# Replacements in a nanobody against a DUF2325 protein

The surface covered by this nanobody combined a stretch of β-strand, an adjoining loop and neighbouring helices, with hydrophobic side chains lying among arginines and a lysine. It belonged to a DUF2325 domain-containing protein from a Polyangiaceae bacterium, possibly a single domain of that protein. All the complexes here were modelled, and every binding outcome was predicted from them, not measured.

Target sequence: MSKIVQRNNGSFLEAGMRIAVIGGHDRSEVALGAVARESGHELEFHPGHVGGRGANEIRRIVARADLVVVVTDVNSHGAVNVARGEARKHHHRVVYTKRFGTHQLERLLMAG

Starting nanobody: EVQLVESGGGLVQAGGSLRLSCVASGITDDNPAMAWYRQPPGNERDWVATILNDDADYADSVKGRFTVSRDNAKNTLYLQMNSLEPEDTATYYCWDHEDFIWGQGTLVTVSS

Structure prediction before any mutation:
């Protein structure tokens, strides 16, 4: 019998979320993915390049996500704007942070 | 340690205005993205507004009535609430996107 868990609307704590990370260093993807999976989530990473098909890739990732993290210091201005616009269209929960590594992800997932 | 303290809540008649403040201390980041959320009595916490640099986004229910702003010299985030309606009754929380920290909340009650 599962426990009934009450969650605040706008809370970042849900079971089985798809987490989109837009921007940040490519080398963080594997470690971020591992932390997400250990917490029962799935993570999709995009490095934030908007040239070519990049903008549409970002839109697709954001559209299917439950939680969107936009890394503002290691990102293109265009990618931040694309992610922000797409998240707003879908009323997604969005976090804008300058840095986002495994420590930050762990803190975010424990935040109420 | 980062702390957020909301103030400015109170009882106001429908059609009235209030300005909420959120004073941040211990901030280690320059100009983090900040947000307002609200929790109506007996309901989940809802997103209200976000400010990233000079850009602001609003929930549809408050557009045109609420304005988020900040004074970085005072480490203070503001929410100007105009044309208040009974449906705006809630505890209002500020949120720090970089440190993933909530304030304690300030209660706004809008009477008919």
């Amino acid at each position: 019998m599962s426990k009934i868990v009450q969650r605040n609307n706008g809370s970042f704590l849900e079971a089985g979320m798809r987490i989109a990370v837009i921007g940040g260093h490519d080398r963080s993807e594997v470690a971020l993915g591992a932390v997400a999976r250990e917490s029962g989530h799935e993570l999709e990473f995009h490095p934030g390049h908007v040239g070519g098909r990049g903008a549409n890739e970002i839109r697709r990732i954001v559209a299917r996500a439950d939680l969107v993290v936009v890394v503002t210091d290691v990102n293109s201005h265009g990618a931040v704007n694309v992610a922000r616009g797409e998240a707003r269209k879908h009323h997604h929960r969005v976090v804008y942070t300058k840095r986002f590594g495994t420590h930050q992800l762990e803190r975010l997932l424990m935040a109420g | 340690e980062v702390q957020l303290v909301e103030s400015g809540g109170g009882l106001v008649q429908a059609g009235g205005s209030l300005r909420l403040s959120c004073v941040a201390s211990g901030i280690t980041d320059d100009n983090p993205a900040m947000a307002w959320y609200r929790q109506p009595p007996g309901n989940e916490r809802d997103w209200v507004a976000t400010i990233l640099n000079d850009d602001a986004d609003y929930a549809d229910s408050v557009k045109g009535r609420f304005t988020v702003s900040r004074d970085n010299a005072k480490n203070t985030l503001y929410l100007q609430m105009n044309s208040l309606e009974p449906e705006d009754t809630a505890t209002y929380y500020c949120w720090d996107h970089e440190d993933f920290i909530w304030g304690q909340g300030t209660l706004v009650t809008v009477s008919s």

Numbering runs sequentially along each chain, not by an antibody scheme. Each variant was built on and compared with the reference, the best design so far, which at first was the starting nanobody.

## 1. Asp30→Ser and Ala33→Pro

In the binder's CDR1, Asp30 formed a backbone hydrogen bond with target Lys98, and Ala33 rested against target Tyr96. It would seem that these replacements left predicted affinity far lower. The variant had no reliable placement on the target, so its contacts could not be read. Proline restricts the backbone and may have distorted the loop, though the lost charge could also have mattered.

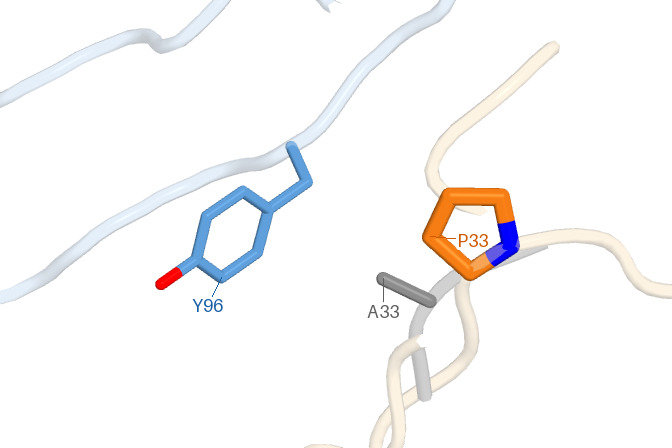
Ala33→Pro beside target Tyr96, with the old side chain gray, the new one orange and target residues blue. In every panel, a dashed line is a polar contact in that particular model; the text counts only contacts that most of the models share.

## 2. Leu52→Val, Asp57→Glu and Phe100→Tyr

In CDR2, Leu52 lay against target Tyr96, and Asp57 formed salt bridges with target Arg84 and Arg88. The binder's Phe100, in CDR3, nestled among the target's Val95, Phe100, Gln104, Arg107 and Leu108. Note that this set was expected to weaken the complex greatly. No dependable arrangement emerged. Each replacement was conservative, but a shorter side chain, a displaced charge and an added hydroxyl may together have spoiled the fit.

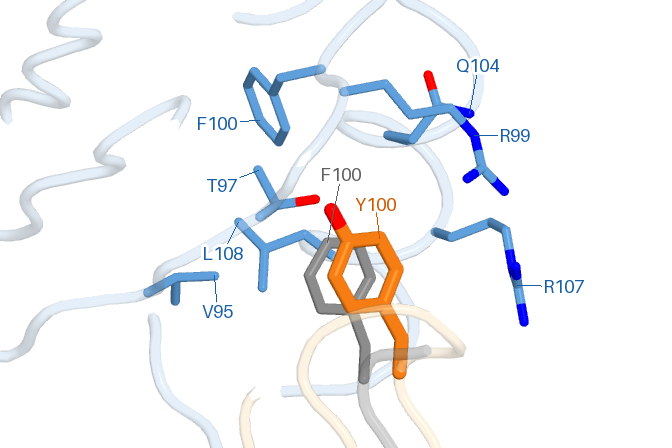
Phe100→Tyr with target Val95, Phe100, Gln104, Arg107 and Leu108.

## 3. Asp57→Asn and Glu98→Asp

Binder Asp57 paired with target Arg84 and Arg88, while Glu98 in CDR3 hydrogen-bonded to target Thr97 and the backbone of Lys98. Under these replacements, predicted binding was much worse, and the binder's position was uncertain. Asparagine cannot form salt bridges, and aspartate may have been too short to reach the glutamate's partners.

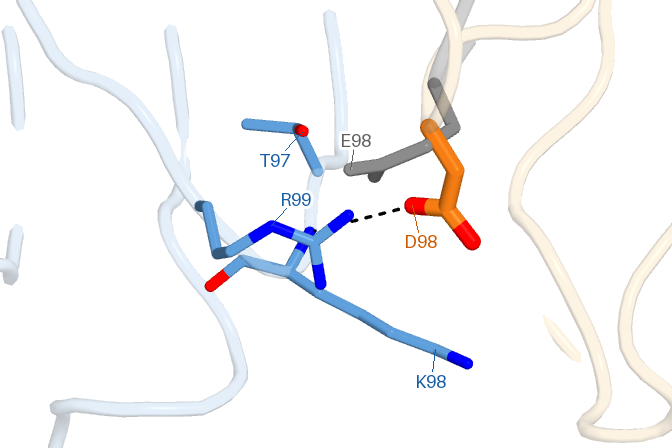
Glu98→Asp near target Thr97, Lys98 and Arg99.

## 4. Leu52→Ile and Asp55→Tyr

Binder Leu52 touched target Tyr96, and nearby Asp55 lay against target Arg84 in a salt bridge. Carrying both replacements, the binder was predicted to bind far worse than the reference. The model offered no trustworthy complex. Isoleucine branches closer to the backbone than leucine and tyrosine is bulky, so either could have crowded CDR2.

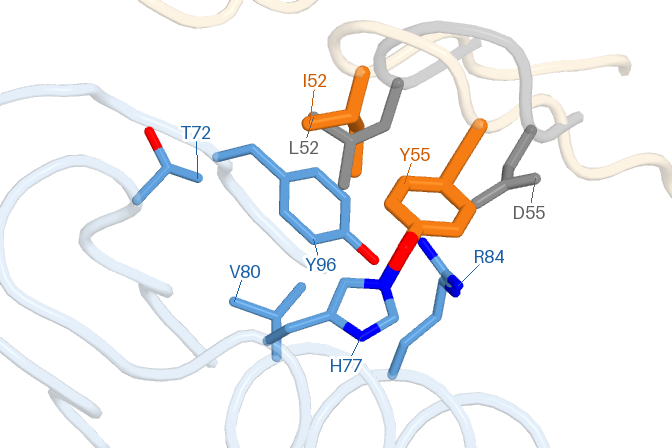
Leu52→Ile and Asp55→Tyr near target Val80, Arg84 and Tyr96.

## 5. Asp55→Trp, Trp95→Val and His97→Trp

Binder Asp55 paired with target Arg84. In CDR3, Trp95 covered target Phe12, Leu108 and Ala111, while His97 lay along target Val95 and Tyr96, hydrogen-bonding to the latter's backbone. The bottom line was much poorer predicted binding, with no settled orientation. Valine probably covered too little hydrophobic surface, and tryptophan may not have fitted against the strand.

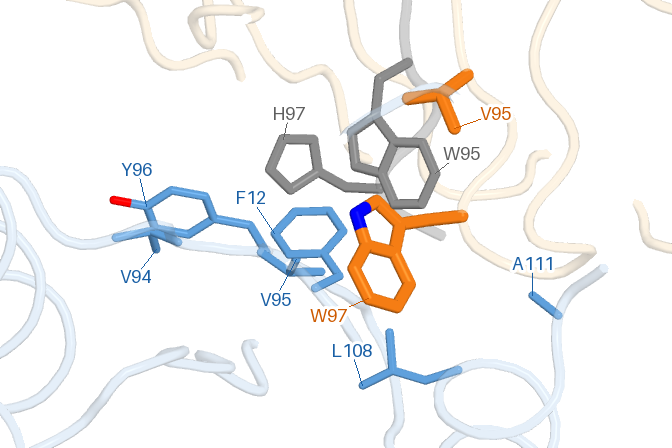
His97→Trp and Trp95→Val with target Phe12, Val95, Tyr96, Leu108 and Ala111.

## 6. Asp55→Val, Phe100→Ser and Ile101→Ser

Binder Asp55 engaged target Arg84, binder Phe100 filled the patch around target Val95 and Leu108, and binder Ile101 only grazed target Arg107. It would seem that this combination lowered predicted affinity sharply. The binder could not be placed reliably. A small, polar serine at position 100 would leave the hydrophobic patch uncovered, a plausible cause that was not isolated.

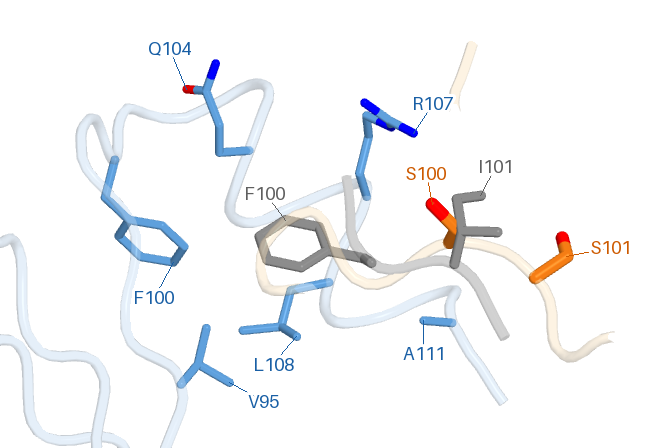
Phe100→Ser and Ile101→Ser, laid onto the reference pose, near target Val95, Arg107 and Leu108.

## 7. Asp29→Leu, Glu98→Gln and Asp99→Asn

Binder Asp29, in CDR1, formed a salt bridge with target Lys98. Binder Glu98 hydrogen-bonded to target Thr97 and Lys98, and Asp99 made a backbone hydrogen bond with target Arg107. Note that these replacements were expected to strengthen the complex, and all were carried into the new reference.

Leu29 made no lasting contact. Gln98 kept the bond to the Lys98 backbone and leaned against that residue, and Asn99 kept the bond to Arg107. Binder Pro32 now met target Thr97 and Lys98, and Leu52 reached target Arg84. Amides preserve the reach and hydrogen bonding of the acids, and may cost less to bury, but no single replacement could be credited.

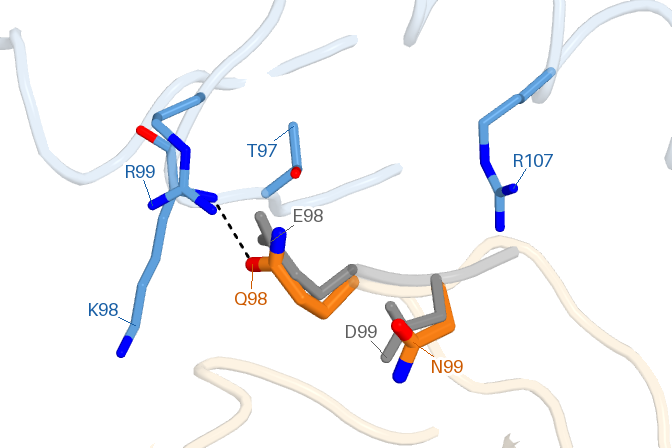
Glu98→Gln and Asp99→Asn with target Thr97, Lys98, Arg99 and Arg107.

## 8. Asp55→Asn and Phe100→Thr

Binder Asp55 now held target Arg84 through a salt bridge and a backbone hydrogen bond, while binder Phe100 spread from the target's strand to Gln104, Arg107 and Leu108. Under this pair, modelled binding was worse.

Asn55 only skimmed Arg84, and Thr100 retained just Leu108. Binder His97 gained a bond to the target Val94 backbone, but Asp30 lost its bond to target Lys98 and Leu52 left Arg84. Threonine was probably too small for the patch, though the lost salt bridge might have contributed.

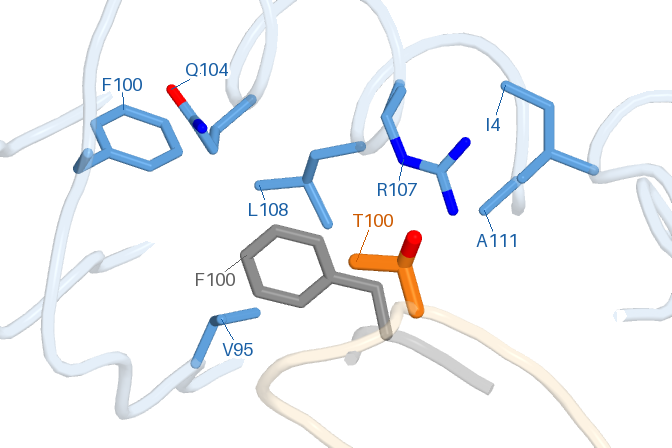
Phe100→Thr with target Val95, Phe100, Gln104, Arg107 and Leu108.

## 9. Leu52→Asn and Asp55→His

Binder Leu52 spanned target Arg84 and Tyr96, and Asp55 was paired with that arginine. Carrying these replacements, the binder was predicted to bind worse than the reference.

Asn52 touched only Tyr96, and His55 rested on Arg84 without a salt bridge. New hydrogen bonds joined binder Tyr37 to target Arg93 and Trp102 to target Ala111, while Trp95 shifted from Ala111 to Gly112. Binder Pro32 and Phe100 both lost target Thr97. A polar residue at 52 may have suited the tyrosine ring less well.

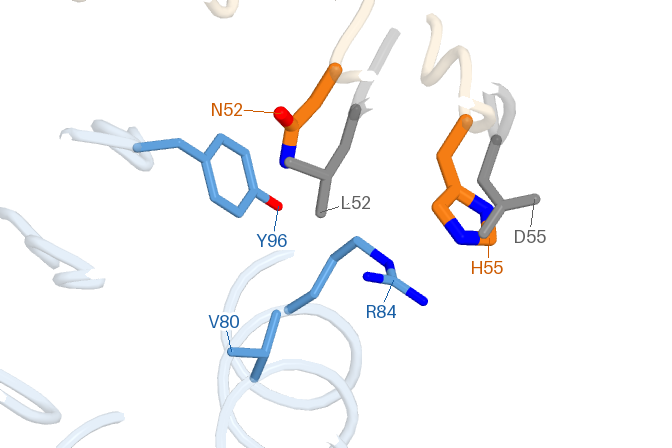
Leu52→Asn and Asp55→His with target Val80, Arg84 and Tyr96.

## 10. Thr50→Ile and His97→Thr

Binder Thr50, in CDR2, and His97 both touched target Tyr96, with the histidine also bonding to its backbone. The bottom line was far poorer predicted binding. No credible complex was found. Threonine probably could not reach as histidine had, and the larger isoleucine may have crowded the tyrosine.

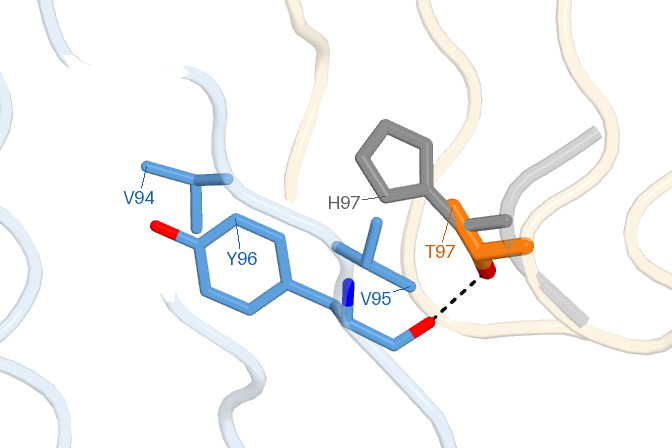
His97→Thr beside target Val94, Val95 and Tyr96.

## 11. Trp95→Val, His97→Leu and Phe100→His

These CDR3 residues formed a continuous contact, with Trp95 on target Leu108 and Ala111, His97 on the strand, and Phe100 between strand and helix. It would seem that replacing them left predicted affinity far lower. The binding geometry was unresolved. Likely costs included less hydrophobic bulk at 95, no side-chain hydrogen bonding at 97 and added polarity at 100.

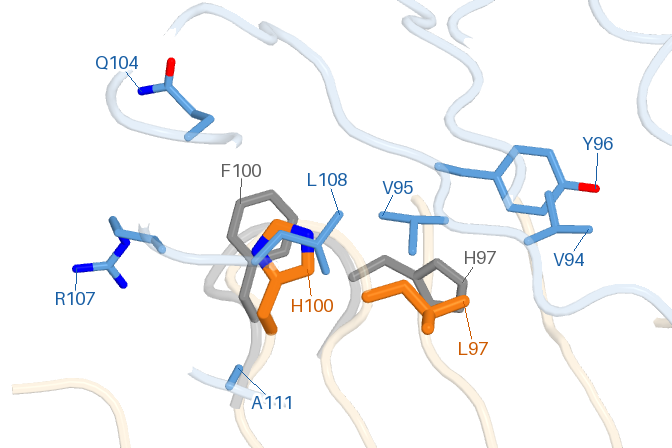
Phe100→His and His97→Leu, laid onto the reference pose, near target Val95, Tyr96, Arg107 and Leu108.

## 12. Pro32→Leu, Ala56→Gln and Asp57→Tyr

Binder Pro32 sat against target Thr97 and Lys98, Ala56 brushed target Arg84, and Asp57 formed a salt bridge with it. Note that this set was expected to weaken the complex severely. The model gave no firm placement. Tyrosine removed a charge suited to the arginine, and losing proline may have loosened CDR1.

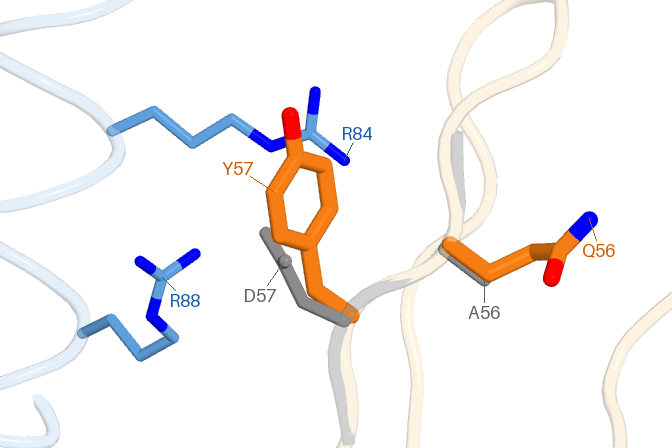
Asp57→Tyr and Ala56→Gln, laid onto the reference pose, near target Arg84 and Arg88.

## 13. Thr50→Gly, Ala56→Arg and Asp57→Asn

Binder Thr50 contacted target Tyr96, while Ala56 lay at the edge of target Arg84 and Asp57 paired with it. Under these replacements, computed binding was much worse, with no reliable docking. Removing an acid and adding an arginine probably made CDR2 a poor match for the basic helix, and glycine offered Tyr96 no side chain.

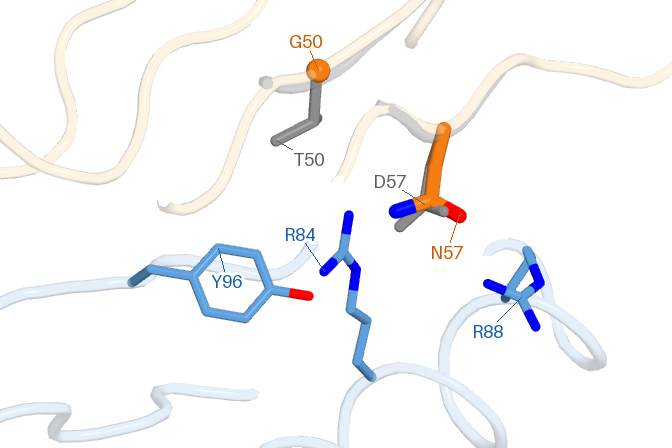
Asp57→Asn and Thr50→Gly, laid onto the reference pose, with target Arg84, Arg88 and Tyr96.

## 14. Trp95→Leu and Phe100→Asn

The binder's Trp95 and Phe100 both touched target Leu108, the former also reaching Ala111 and the latter the strand. Carrying both replacements, the binder was predicted to bind far worse than the reference. Its position was left in doubt. Shrinking one side chain and making the other polar likely removed too much hydrophobic contact.

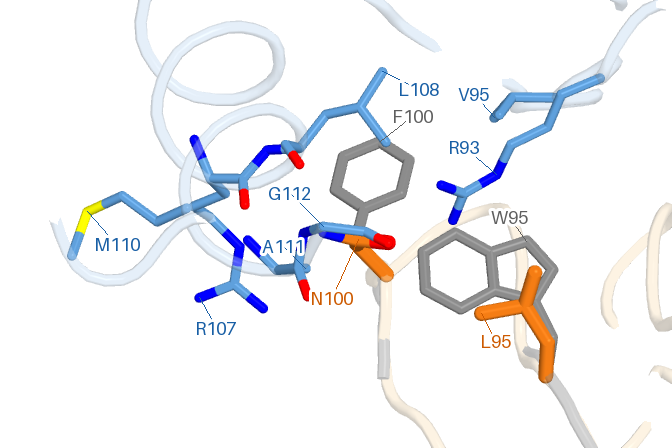
Phe100→Asn and Trp95→Leu, laid onto the reference pose, near target Val95, Arg107, Leu108 and Ala111.

## 15. Asp55→Asn and Phe100→Leu

Binder Asp55 still paired with target Arg84, and binder Phe100 still lay between the target's strand and helix. The bottom line was improved predicted binding, and this variant became the reference.

Asn55 hardly met Arg84, while Leu100 sat against target Gln104, Arg107 and Leu108. Binder Trp102 gained a bond to the target Ala111 backbone, although Asp30 lost its bond to Lys98, Thr50 left Tyr96 and Leu52 left Arg84. This variant differed from variant 8 only at position 100, so leucine was favored over threonine, probably because it covered more of the helix. The salt bridge at 55 appeared dispensable.

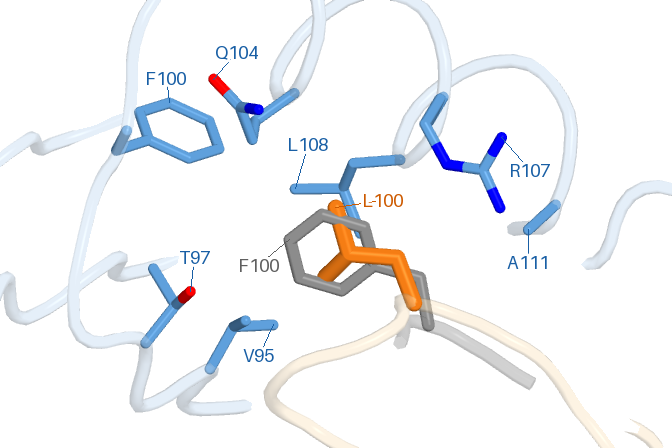
Phe100→Leu with target Val95, Gln104, Arg107 and Leu108.

## 16. Asn55→Thr and Ala56→Leu

Binder Asn55 and Ala56 each made only glancing contact with target Arg84. It would seem that this pair raised predicted affinity, and both replacements passed into the reference.

Thr55 remained marginal and Leu56 had no persistent target contact, but binder Thr50 returned to target Tyr96. The new side chains' contacts did not explain the gain, which may have come from a subtle repositioning of CDR2.

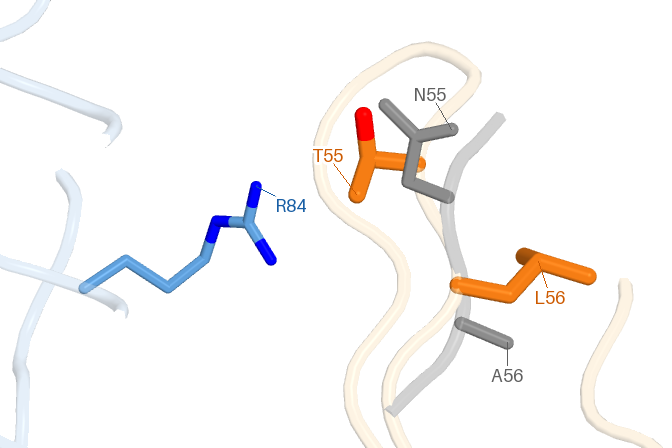
Asn55→Thr and Ala56→Leu near target Arg84.

## 17. Leu52→Phe and Leu100→Trp

Binder Leu52 rested on target Tyr96, and Leu100 on target Gln104, Arg107 and Leu108. Note that these replacements were expected to weaken the complex greatly. No convincing arrangement was obtained. Both sites remained hydrophobic, so the likelier problem was excess bulk at one or both.

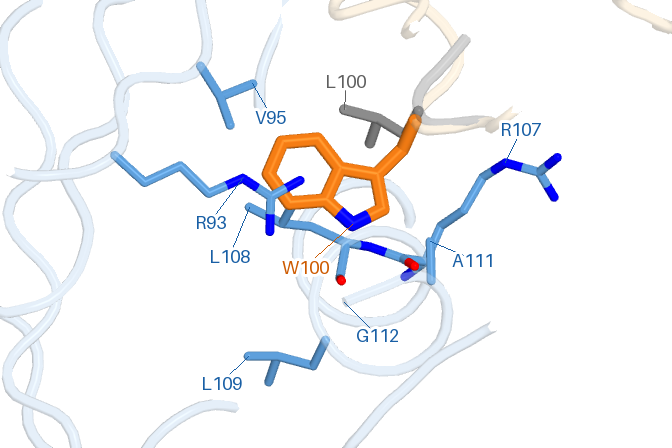
Leu100→Trp, laid onto the reference pose, near target Val95, Arg107, Leu108 and Ala111.

## 18. Asp30→Arg and Asp57→Leu

Binder Asp30 now formed a salt bridge with target Lys98, and Asp57 paired with target Arg84 and Arg88. Under this pair, predicted binding was far worse, and the binder had no dependable placement. Arginine put a like charge near the lysine and leucine could not pair with the arginines, so lost charge complementarity was the probable cause.

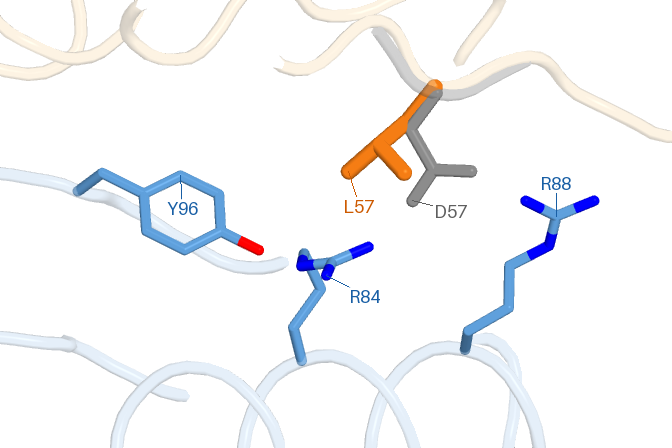
Asp57→Leu, laid onto the reference pose, with target Arg84, Arg88 and Tyr96.

## The best design and what the target wants

Variant 16 was the best overall, with a confidently modelled interface and predicted binding far better than the start. It carried Asp29→Leu, Asp55→Thr, Ala56→Leu, Glu98→Gln, Asp99→Asn and Phe100→Leu.

Final nanobody: EVQLVESGGGLVQAGGSLRLSCVASGITLDNPAMAWYRQPPGNERDWVATILNDTLDYADSVKGRFTVSRDNAKNTLYLQMNSLEPEDTATYYCWDHQNLIWGQGTLVTVSS

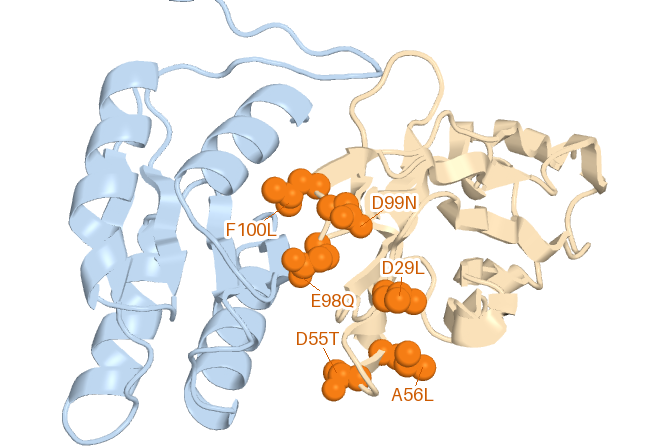
The final complex, with the target pale blue, the binder pale orange and side chains that differ from the start as orange spheres.

The predictions favored hydrophobic cover for the target helix bearing Leu108 and Ala111, supplied by binder Trp95 and a leucine at 100, where phenylalanine also served. Along the target's strand and adjoining loop, they favored His97 and Gln98 bonding to the backbone, with Ala33, Thr50 and Leu52 fitted around target Tyr96. Binder Asn99 held target Arg107 through a backbone bond, which needed no charge.

Acids were favored at particular sites: binder Asp57 facing target Arg84 and Arg88, framework Asp60 also at Arg88, and Asp30 at target Lys98. Binder positions 29, 55, 98 and 99 could do without theirs.

Because replacements came in groups, the cautions are inferences. The predictions argued against replacing binder Asp57, Trp95 or His97, putting a polar or oversized residue at 100, altering the close fit around target Tyr96, or bringing positive charge toward this already basic surface.